# Antibody edits against a bacterial aldolase

The target was bacterial 4-hydroxy-4-methyl-2-oxoglutarate aldolase.

Target sequence: MPPATADLCDAHSDVVKVCQTLFRSFGQVAAFHGPIRTLSVLDDNALVRQTLERPGQGAVLVVNGGGSLKRALVGDNLAKLAIDNGWAGIVVHGAVRDTAVINTMNVGVKALGTVPLRADRDAIGEIDIPTAFGGVIFTPGDWLYADEDGLIVSPHRLHD

Starting antibody Fv, numbered sequentially along each chain: VH: QVQLQQSGPRLVRPSQTLSLTCAISGDSVSRRLGSWSWIRQSPSRGLEWLGRTRLGSKWFNDYAVSVKSRITVNPDTSRNQFTLQLNSVTPEDTALYYCARPLKVGGVYYGSVFGYWGQGTLVTVSS VL: QSALTQPASVSGSPGQSITISCTGTSSDVDRMNFLNWYQQHPDKAPKVLLYEVSIRLSGVSSRFSGSKSGNTASLTISGLQAEDQADYHCSSWGPSRTLVFGGGTKLTVL

This is the structural model for those sequences.
């Protein structure tokens, strides 16, 4: 059973940081957690695909799209890659699409919103560098916990 | 191809500020999603990452805890370079200093991997 | 202090296989997924061999391979050659947005 973020905040208030971004949630998995992997991209999702094609090993992929809602960074095909390759979830500082399909899948996705236009595929961006949004810094190898009440980060695992 | 050319003094007295410059060719210090690091190497501590400056929504800096109170890394967009300042040096800051940039494979940057290194500058801190 | 521990030296004869370990603390298990390996010949900057535990950079011989078990990553060099004599460094993400290197391993080819 994944721990509730509210309970983790009560137990670990000195170390958790709460992401203040208002996310919309997609997919059937409302709660997910894992070590952080990061991407920084702008309106381009080739790097997102390349990363999700690799074994996730229970990690959460944090995609910082700069908050752009111009093009979708994740659709149903990439959500399926996350499932197939063992990613615990995807957090998108940007937009997604194909949400009617994603919402039938056993995946956890948080995003700012939706847009039907797909991203460019130039494969430009940065992998595994600290990235910031919502008043928190997402550091590769730190931990992320997400559920219906929100999203928190911690420098180490908070649960057993 | 990307080249990183270092310059700066090779001898610095204790308590002074160590200042080094890394000039970039074949790339831009202000490239969106870019990052620029300083690393040093000594026989006693091996390789040590010191810090970086990177361009996101604004310029951000990250520094190693061991030097955080004394270090500044700054971009210089007009000269396409970035600098290291390390204040209040002691003989323990004697090291070979490198500037470095992340590995790029295709259009993809790997932020934990240093693919491009300057030539190195041996800085001695001594009276 | 380095959070990544490497042996100070290893040696082997031409044609043999050797392994260099890189061990993090127990709290570093997930950060070991970002483990990289560098080769450094005298008077030269380090050069990337492997990144993300096992991915060889284009142009690196298939004699170099990487693996990870728990908080220990390993670099294996098969078919040792004289030019493999160098220092080898591991690195990964550290806590609080830092990057860390191991202490380095001097490989001697006898």
């Amino acid at each position: 059973m994944p721990p509730a973020t509210a309970d983790l905040c009560d137990a670990h208030s000195d170390v958790v940081k709460v992401c203040q971004t208002l996310f919309r949630s997609f997919g059937q998995v409302a709660a997910f957690h894992g070590p952080i992997r990061t991407l920084s991209v702008l309106d381009d999702n080739a790097l997102v695909r390349q990363t999700l094609e690799r074994p996730g090993q229970g990690a959460v992929l944090v995609v910082n799209g700069g908050g752009s809602l111009k093009r979708a960074l994740v659709g149903d095909n990439l959500a399926k890659l996350a499932i197939d390759n063992g990613w615990a979830g995807i957090v998108v500082h940007g937009a997604v699409r194909d949400t009617a399909v994603i919402n039938t899948m056993n995946v956890g996705v948080k995003a700012l919103g939706t847009v039907p236009l797909r991203a460019d595929r130039d494969a430009i961006g940065e992998i595994d560098i600290p990235t910031a949004f919502g008043g928190v810094i997402f550091t590769p190898g730190d931990w992320l916990y997400a559920d219906e009440d929100g999203l928190i980060v911690s420098p180490h695992r908070l649960h057993d | 191809q990307v080249q990183l050319q270092q310059s700066g003094p090779r001898l610095v007295r204790p308590s002074q500020t160590l200042s080094l410059t890394c000039a970039i060719s074949g790339d831009s210090v202000s490239r969106r999603l870019g990052s620029w690091s300083w690393i040093r190497q000594s026989p006693s501590r091996g390789l040590e990452w010191l810090g970086r400056t990177r361009l996101g929504s604004k310029w951000f800096n990250d520094y190693a805890v061991s030097v955080k109170s004394r270090i500044t890394v700054n971009p210089d967009t007009s000269r396409n370079q970035f600098t290291l300042q390390l204040n209040s040096v002691t003989p323990e800051d004697t090291a070979l200093y490198y500037c470095a940039r992340p590995l790029k494979v295709g259009g993809v940057y790997y932020g934990s991997v240093f693919g491009y290194w300057g030539q190195g500058t041996l800085v001695t801190v001594s009276s | 202090q380095s959070a990544l521990t490497q042996p100070a030296s290893v040696s082997g004869s031409p044609g043999q296989s050797i392994t260099i370990s890189c061990t993090g603390t127990s709290s570093d298990v997930d950060r070991m997924n970002f483990l990289n390996w560098y080769q450094q010949h005298p008077d030269k900057a380090p050069k990337v061999l492997l990144y993300e535990v096992s991915i060889r950079l284009s142009g690196v011989s298939s004699r170099f391979s990487g693996s990870k078990s728990g908080n220990t990553a390993s670099l294996t060099i098969s078919g040792l050659q004289a030019e493999d004599q160098a220092d080898y460094h591991c690195s990964s993400w550290g806590p609080s947005r830092t990057l860390v290197f191991g202490g380095g391993t001097k490989l001697t080819v006898l």

All structures and binding outcomes here were computed predictions, and none was tested by experiment.

## Heavy Gly107→Phe

The first candidate, heavy Gly107→Phe in CDR-H3, was predicted to be a neutral change. The glycine had formed a backbone hydrogen bond with the backbone of target Gly125. Phenylalanine kept that bond and rested against target Ile124, while light Trp93 lost contact with target Ile129. There seemed to be room for a ring but little reward for it, and the starting design remained the parent sequence.

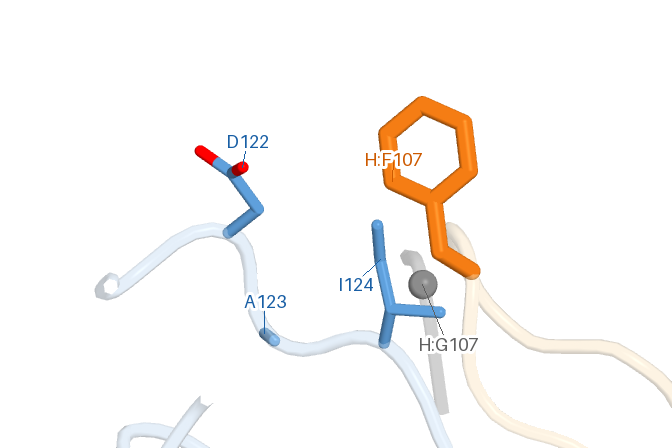
Heavy Gly107→Phe is shown with the old residue in gray, the new one in orange, and target Asp122, Ala123 and Ile124 in blue. In every panel, a dashed line is a polar contact in that particular model; a bond that most other predictions lack is treated as absent in the text.

## Heavy Gly111→Gln

The predicted effect of heavy Gly111→Gln on affinity was detrimental. This CDR-H3 glycine had bonded backbone to backbone with target Ile127, whereas the glutamine candidate could not be placed reliably. Glycine lets main chains approach closely, so crowding was a plausible cause. The edit was dropped.

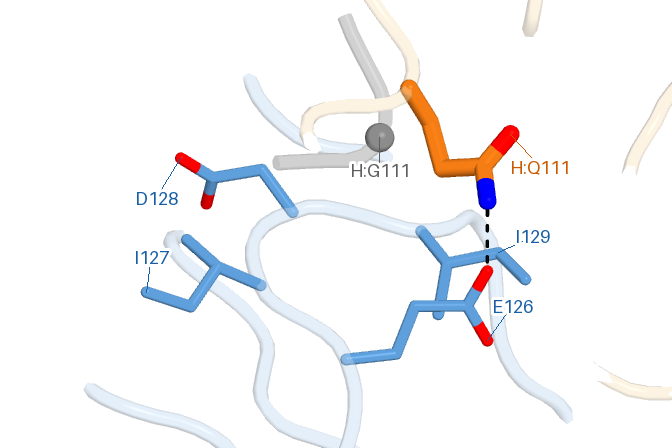
Heavy Gly111→Gln is shown beside target Glu126, Ile127, Asp128 and Ile129.

## Light Trp93→Arg

Once light Trp93→Arg was in the sequence, modelled affinity was lower. In CDR-L3, the tryptophan had lain against target Asp128, Ile129, Pro130 and Pro140 and hydrogen-bonded to the Asp128 backbone. No dependable arrangement emerged for arginine, whose charge perhaps suited this largely nonpolar patch poorly. The parent sequence was retained.

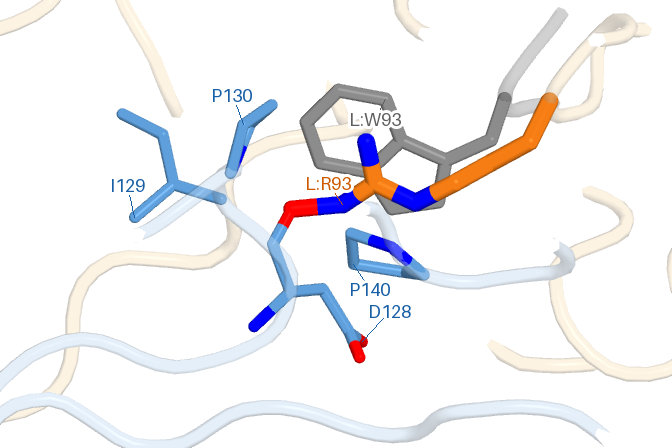
Light Trp93→Arg is shown with target Asp128, Ile129, Pro130 and Pro140.

## Light Glu52→Tyr

Light Glu52→Tyr, in CDR-L2, probably made no difference to predicted binding. Glutamate had formed salt bridges with target Arg37 and Arg54, at the price of sitting near the negative charge of target Asp128. Tyrosine instead touched and hydrogen-bonded to Asp128, and light Arg31 gained a bond to the backbone of target Gly141. Gains and losses may have cancelled, and the edit was not kept.

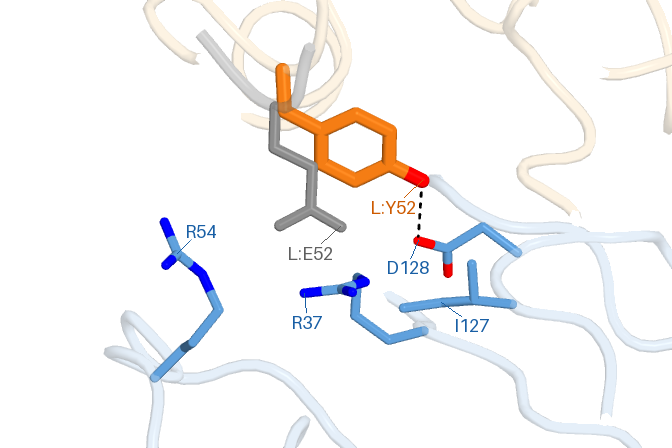
Light Glu52→Tyr is shown among target Arg37, Arg54, Ile127 and Asp128.

## Light Phe34→Asp

Light Phe34→Asp had a harmful effect on computed affinity. The CDR-L1 phenylalanine had rested on target Arg37, Asp128 and Pro140, but the new candidate's geometry was too uncertain to interpret. Removing the ring and bringing a negative charge toward Asp128 could both have hurt. Phenylalanine stayed.

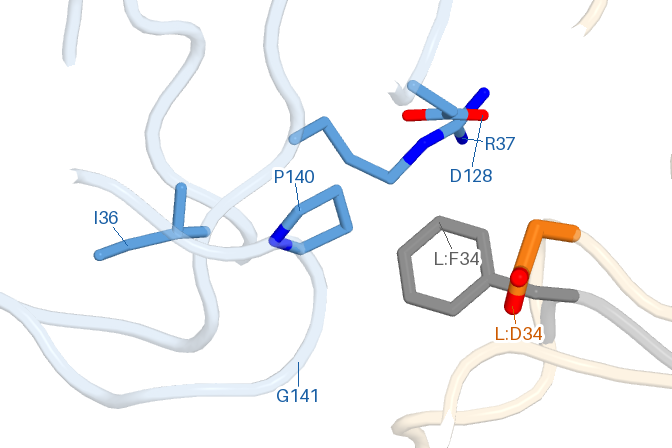
Light Phe34→Asp is shown near target Arg37, Asp128 and Pro140.

## Heavy Leu33→Phe

With heavy Leu33→Phe in CDR-H1, predicted affinity was far higher. Leucine had touched target Ser40, Gly125 and Glu126. Phenylalanine kept these contacts and also reached target Val41 and Ile124, while heavy Arg52 settled against target Ile129.

The broader side chain probably buried nonpolar surface that leucine had left uncovered, without giving up the existing fit. This candidate became the parent sequence.

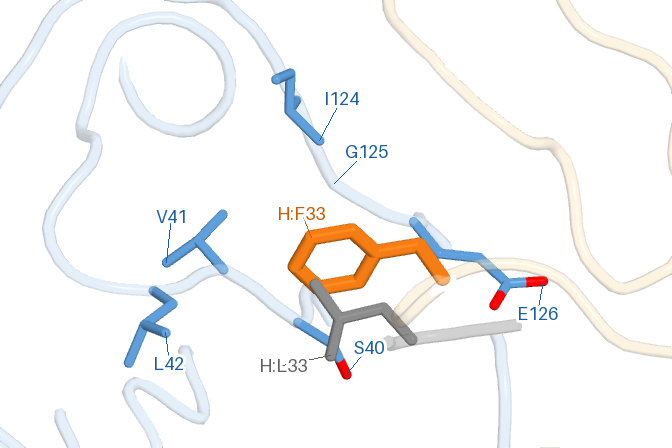
Heavy Leu33→Phe is shown with target Ser40, Val41, Ile124, Gly125 and Glu126.

## Heavy Gly111→Asn

Heavy Gly111→Asn was predicted to make a far worse binder than the new parent sequence. Asparagine preserved the backbone pairing with target Ile127, added hydrogen bonds to target Glu126 and the Ile127 backbone, and touched target Ile129, which heavy Arg52 no longer reached.

The added contacts did not explain the result. Taken with the glutamine candidate, it suggested that a side chain here strained the loop or buried polar atoms at too high a cost. Glycine was kept.

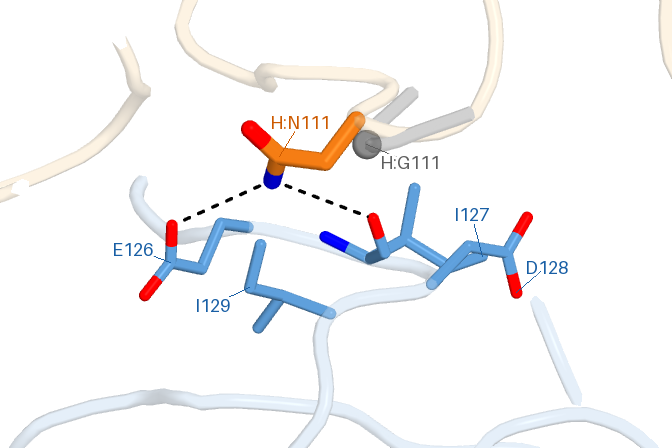
Heavy Gly111→Asn is shown along target Glu126, Ile127, Asp128 and Ile129.

## Heavy Tyr109→Phe

The expected effect of heavy Tyr109→Phe on affinity was beneficial. Both versions of this CDR-H3 residue paired with the backbone of target Gly125 and Ile127 and leaned on target Glu126, so the contacts offered no explanation. Possibly the tyrosine hydroxyl had been partly shielded from water without gaining a partner. The edit joined heavy Phe33 in the parent sequence.

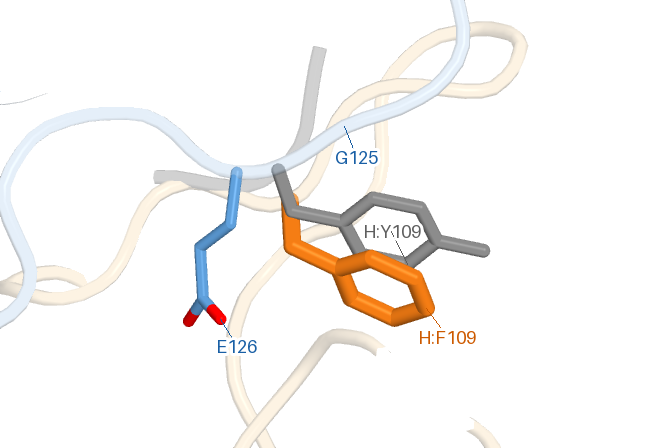
Heavy Tyr109→Phe is shown beside target Gly125 and Glu126.

## Light Trp93→Ile

Once light Trp93→Ile was in place, computed affinity was essentially unchanged. Isoleucine still touched target Pro140 but gave up tryptophan's hydrogen bond and its packing with target Asp128, Ile129 and Pro130. Elsewhere, heavy Arg54 met target Pro130, and light Asp30 hydrogen-bonded to target Trp143. A smaller hydrophobic residue apparently sufficed, perhaps helped by those adjustments. The parent sequence kept tryptophan.

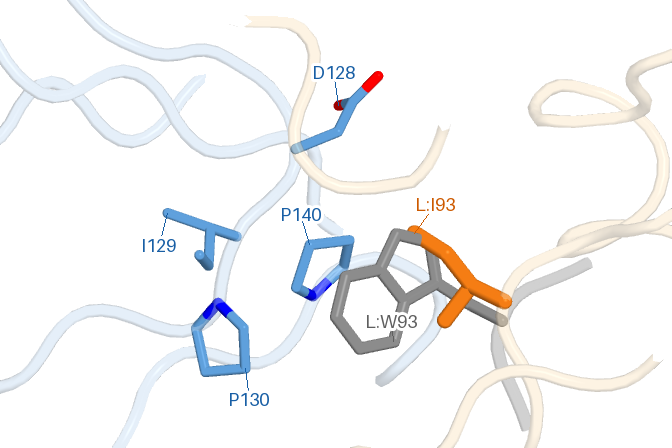
Light Trp93→Ile is shown against target Asp128, Ile129, Pro130 and Pro140.

## Light Trp93→Arg with heavy Phe33 and Phe109

Light Trp93→Arg, made on the current parent sequence, gave a far worse binder in prediction. Tryptophan's contacts around target Pro130 and Pro140 again gave way to an unreliable structure. Since isoleucine had been tolerated, the trouble more likely lay in introducing a long, charged side chain than in losing the ring. The edit was discarded.

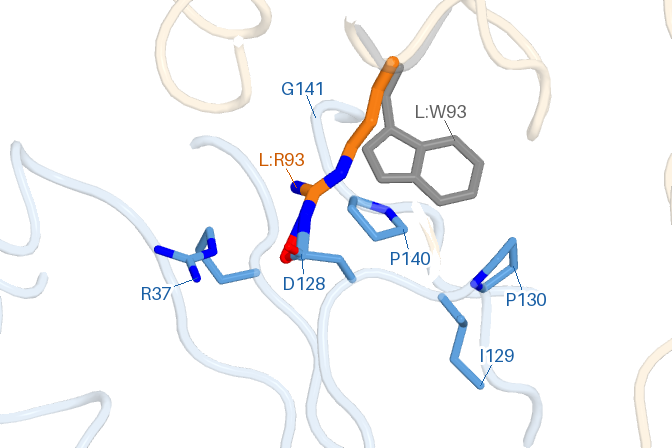
Light Trp93→Arg is shown amid target Arg37, Asp128, Ile129, Pro130 and Pro140.

## Heavy Gly107→Asp

The effect of heavy Gly107→Asp on modelled affinity was severely detrimental. Like phenylalanine earlier, aspartate retained the backbone bond to target Gly125 and touched target Ile124. Heavy Phe60 gained contact with target Ala132, while heavy Arg52 left target Ile129.

Size alone was an unlikely cause, because the larger ring had been tolerated, albeit in the starting design. Repulsion was more plausible, as this stretch of the target carried Asp122 and Glu126. The parent sequence did not change.

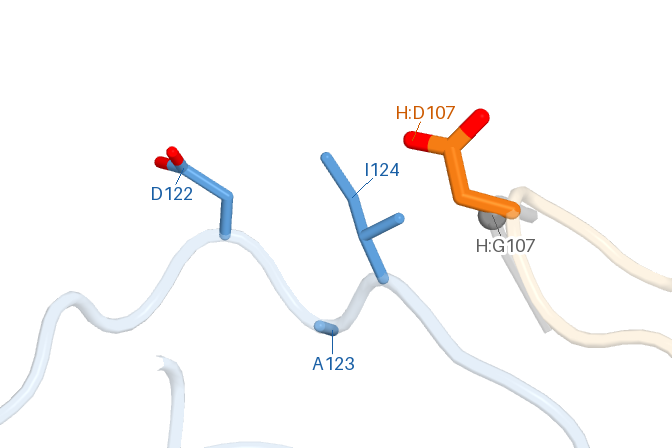
Heavy Gly107→Asp is shown next to target Asp122, Ala123 and Ile124.

## Light Glu52→Tyr with heavy Phe33 and Phe109

When light Glu52→Tyr was placed in the current parent sequence, predicted affinity fell. Tyrosine again traded the salt bridges with target Arg37 and Arg54 for packing and a hydrogen bond with target Asp128. This time light Asp30 bonded to target Trp143, but heavy Arg54 lost target Ile129 and light Arg97 lost target Thr139.

The same local trade had earlier been neutral, so its value seemed to depend on how the rest of the interface responded. Glutamate was retained.

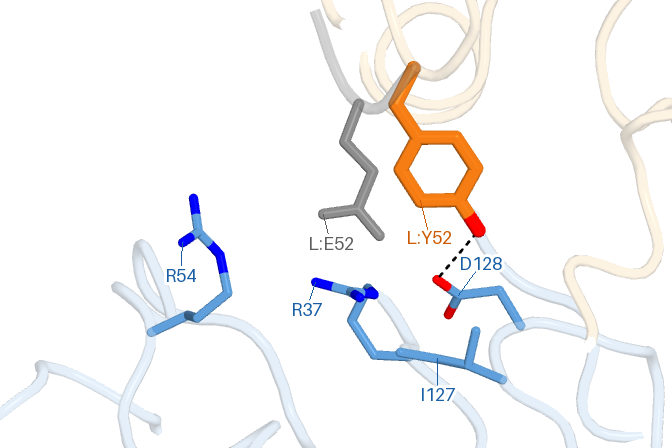
Light Glu52→Tyr is shown with target Arg37, Arg54, Ile127 and Asp128.

## Light Arg97→Lys

Light Arg97→Lys, in CDR-L3, was modelled as a neutral change. Arginine had lain along target Pro130, Ile137 and Thr139, and lysine lost only the threonine contact. Neither formed a salt bridge, so one long, positive side chain seemed to serve about as well as the other. The edit was not carried forward.

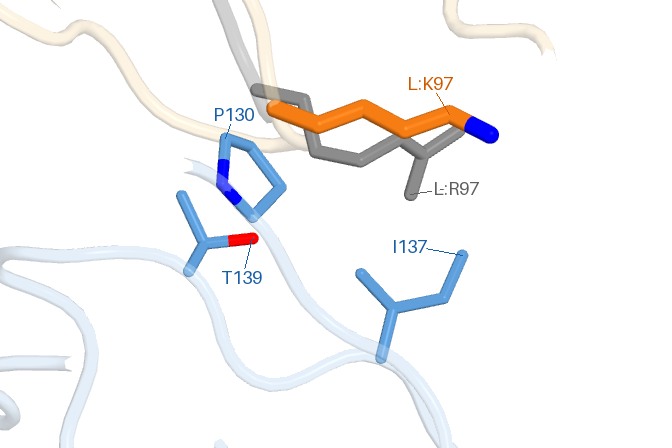
Light Arg97→Lys is shown beside target Pro130, Ile137 and Thr139.

## Light Phe34→His

For light Phe34→His, the predicted effect on affinity was a large loss. In this parent sequence, phenylalanine covered target Arg37, Asp128, Pro140 and Gly141. Histidine stayed against Arg37 and Asp128 and hydrogen-bonded to the latter, but no longer reached Pro140 or Gly141. Together with the aspartate candidate, this implied that nonpolar coverage mattered more here than a polar bond. The edit was rejected.

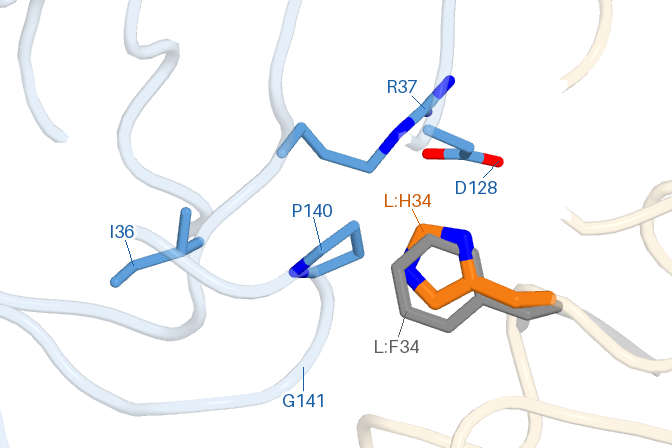
Light Phe34→His is shown among target Arg37, Asp128, Pro140 and Gly141.

## Heavy Tyr110→Lys

With heavy Tyr110→Lys in CDR-H3, expected affinity was lower. Tyrosine had packed against target Ile127, whereas lysine lost that contact and put its positive charge near target Arg54. The backbone bond between heavy Gly107 and target Gly125 also disappeared, as did the contact of light Arg97 with target Thr139. Lost packing and repulsion probably both contributed, and tyrosine stayed.

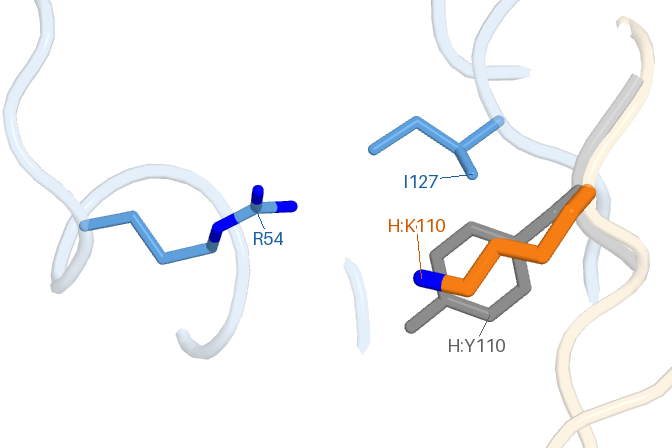
Heavy Tyr110→Lys is shown with target Arg54 and Ile127.

## Light Arg97→Gly

Light Arg97→Gly was predicted to give a better binder. Glycine surrendered arginine's packing with target Pro130, Ile137 and Thr139, but its backbone hydrogen-bonded to Thr139. Nearby, the light Ser96 backbone bonded to target Asp142, and light Pro95 met target Pro155. Heavy Phe60 also reached target Ala132, while heavy Arg52 and heavy Arg54 left target Ile129.

Lysine had changed little, so removing the long side chain altogether may have let CDR-L3 settle closer to the target. The edit was kept.

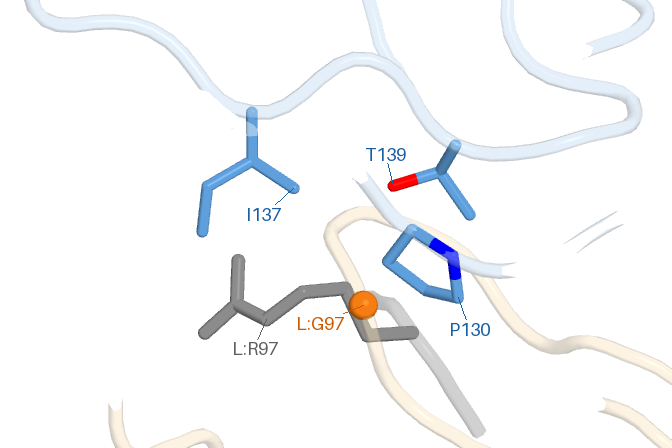
Light Arg97→Gly is shown near target Pro130, Ile137 and Thr139.

## The resulting design

The best candidate overall combined heavy Leu33→Phe, heavy Tyr109→Phe and light Arg97→Gly. It was predicted to bind far better than the start, and its interface was modelled with confidence.

Final sequence: VH: QVQLQQSGPRLVRPSQTLSLTCAISGDSVSRRFGSWSWIRQSPSRGLEWLGRTRLGSKWFNDYAVSVKSRITVNPDTSRNQFTLQLNSVTPEDTALYYCARPLKVGGVFYGSVFGYWGQGTLVTVSS VL: QSALTQPASVSGSPGQSITISCTGTSSDVDRMNFLNWYQQHPDKAPKVLLYEVSIRLSGVSSRFSGSKSGNTASLTISGLQAEDQADYHCSSWGPSGTLVFGGGTKLTVL

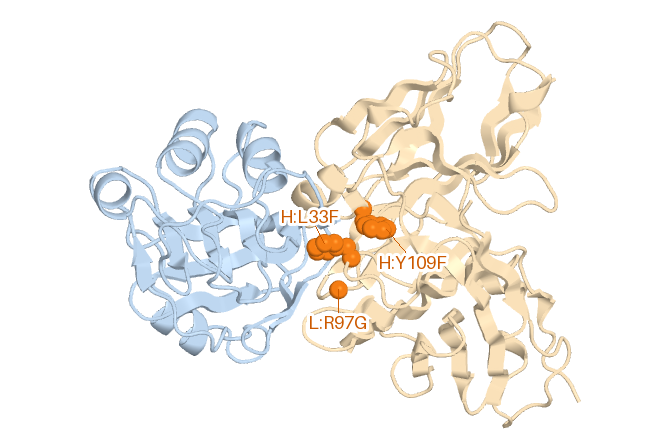
The final complex is shown with the target in pale blue, the binder in pale orange, and the side chains that differ from the start as orange spheres.

## What the predictions favored

In the heavy chain, the predictions favored backbone pairing of Gly107, Phe109 and Gly111 with target Gly125 and Ile127. Phenylalanine was preferred at heavy positions 33 and 109, and tyrosine at 110. Heavy position 111 did best with no side chain, while 107 tolerated an uncharged ring.

In the light chain, they favored phenylalanine at 34 and a hydrophobic residue at 93, both against target Pro140. Glutamate was the safer choice at light position 52, facing target Arg37 and Arg54, and glycine was preferred at light position 97.

They argued against amide side chains at heavy 111, negative charge at heavy 107, positive charge at heavy 110 or light 93, and polar replacements at light 34, even where these offered new hydrogen bonds.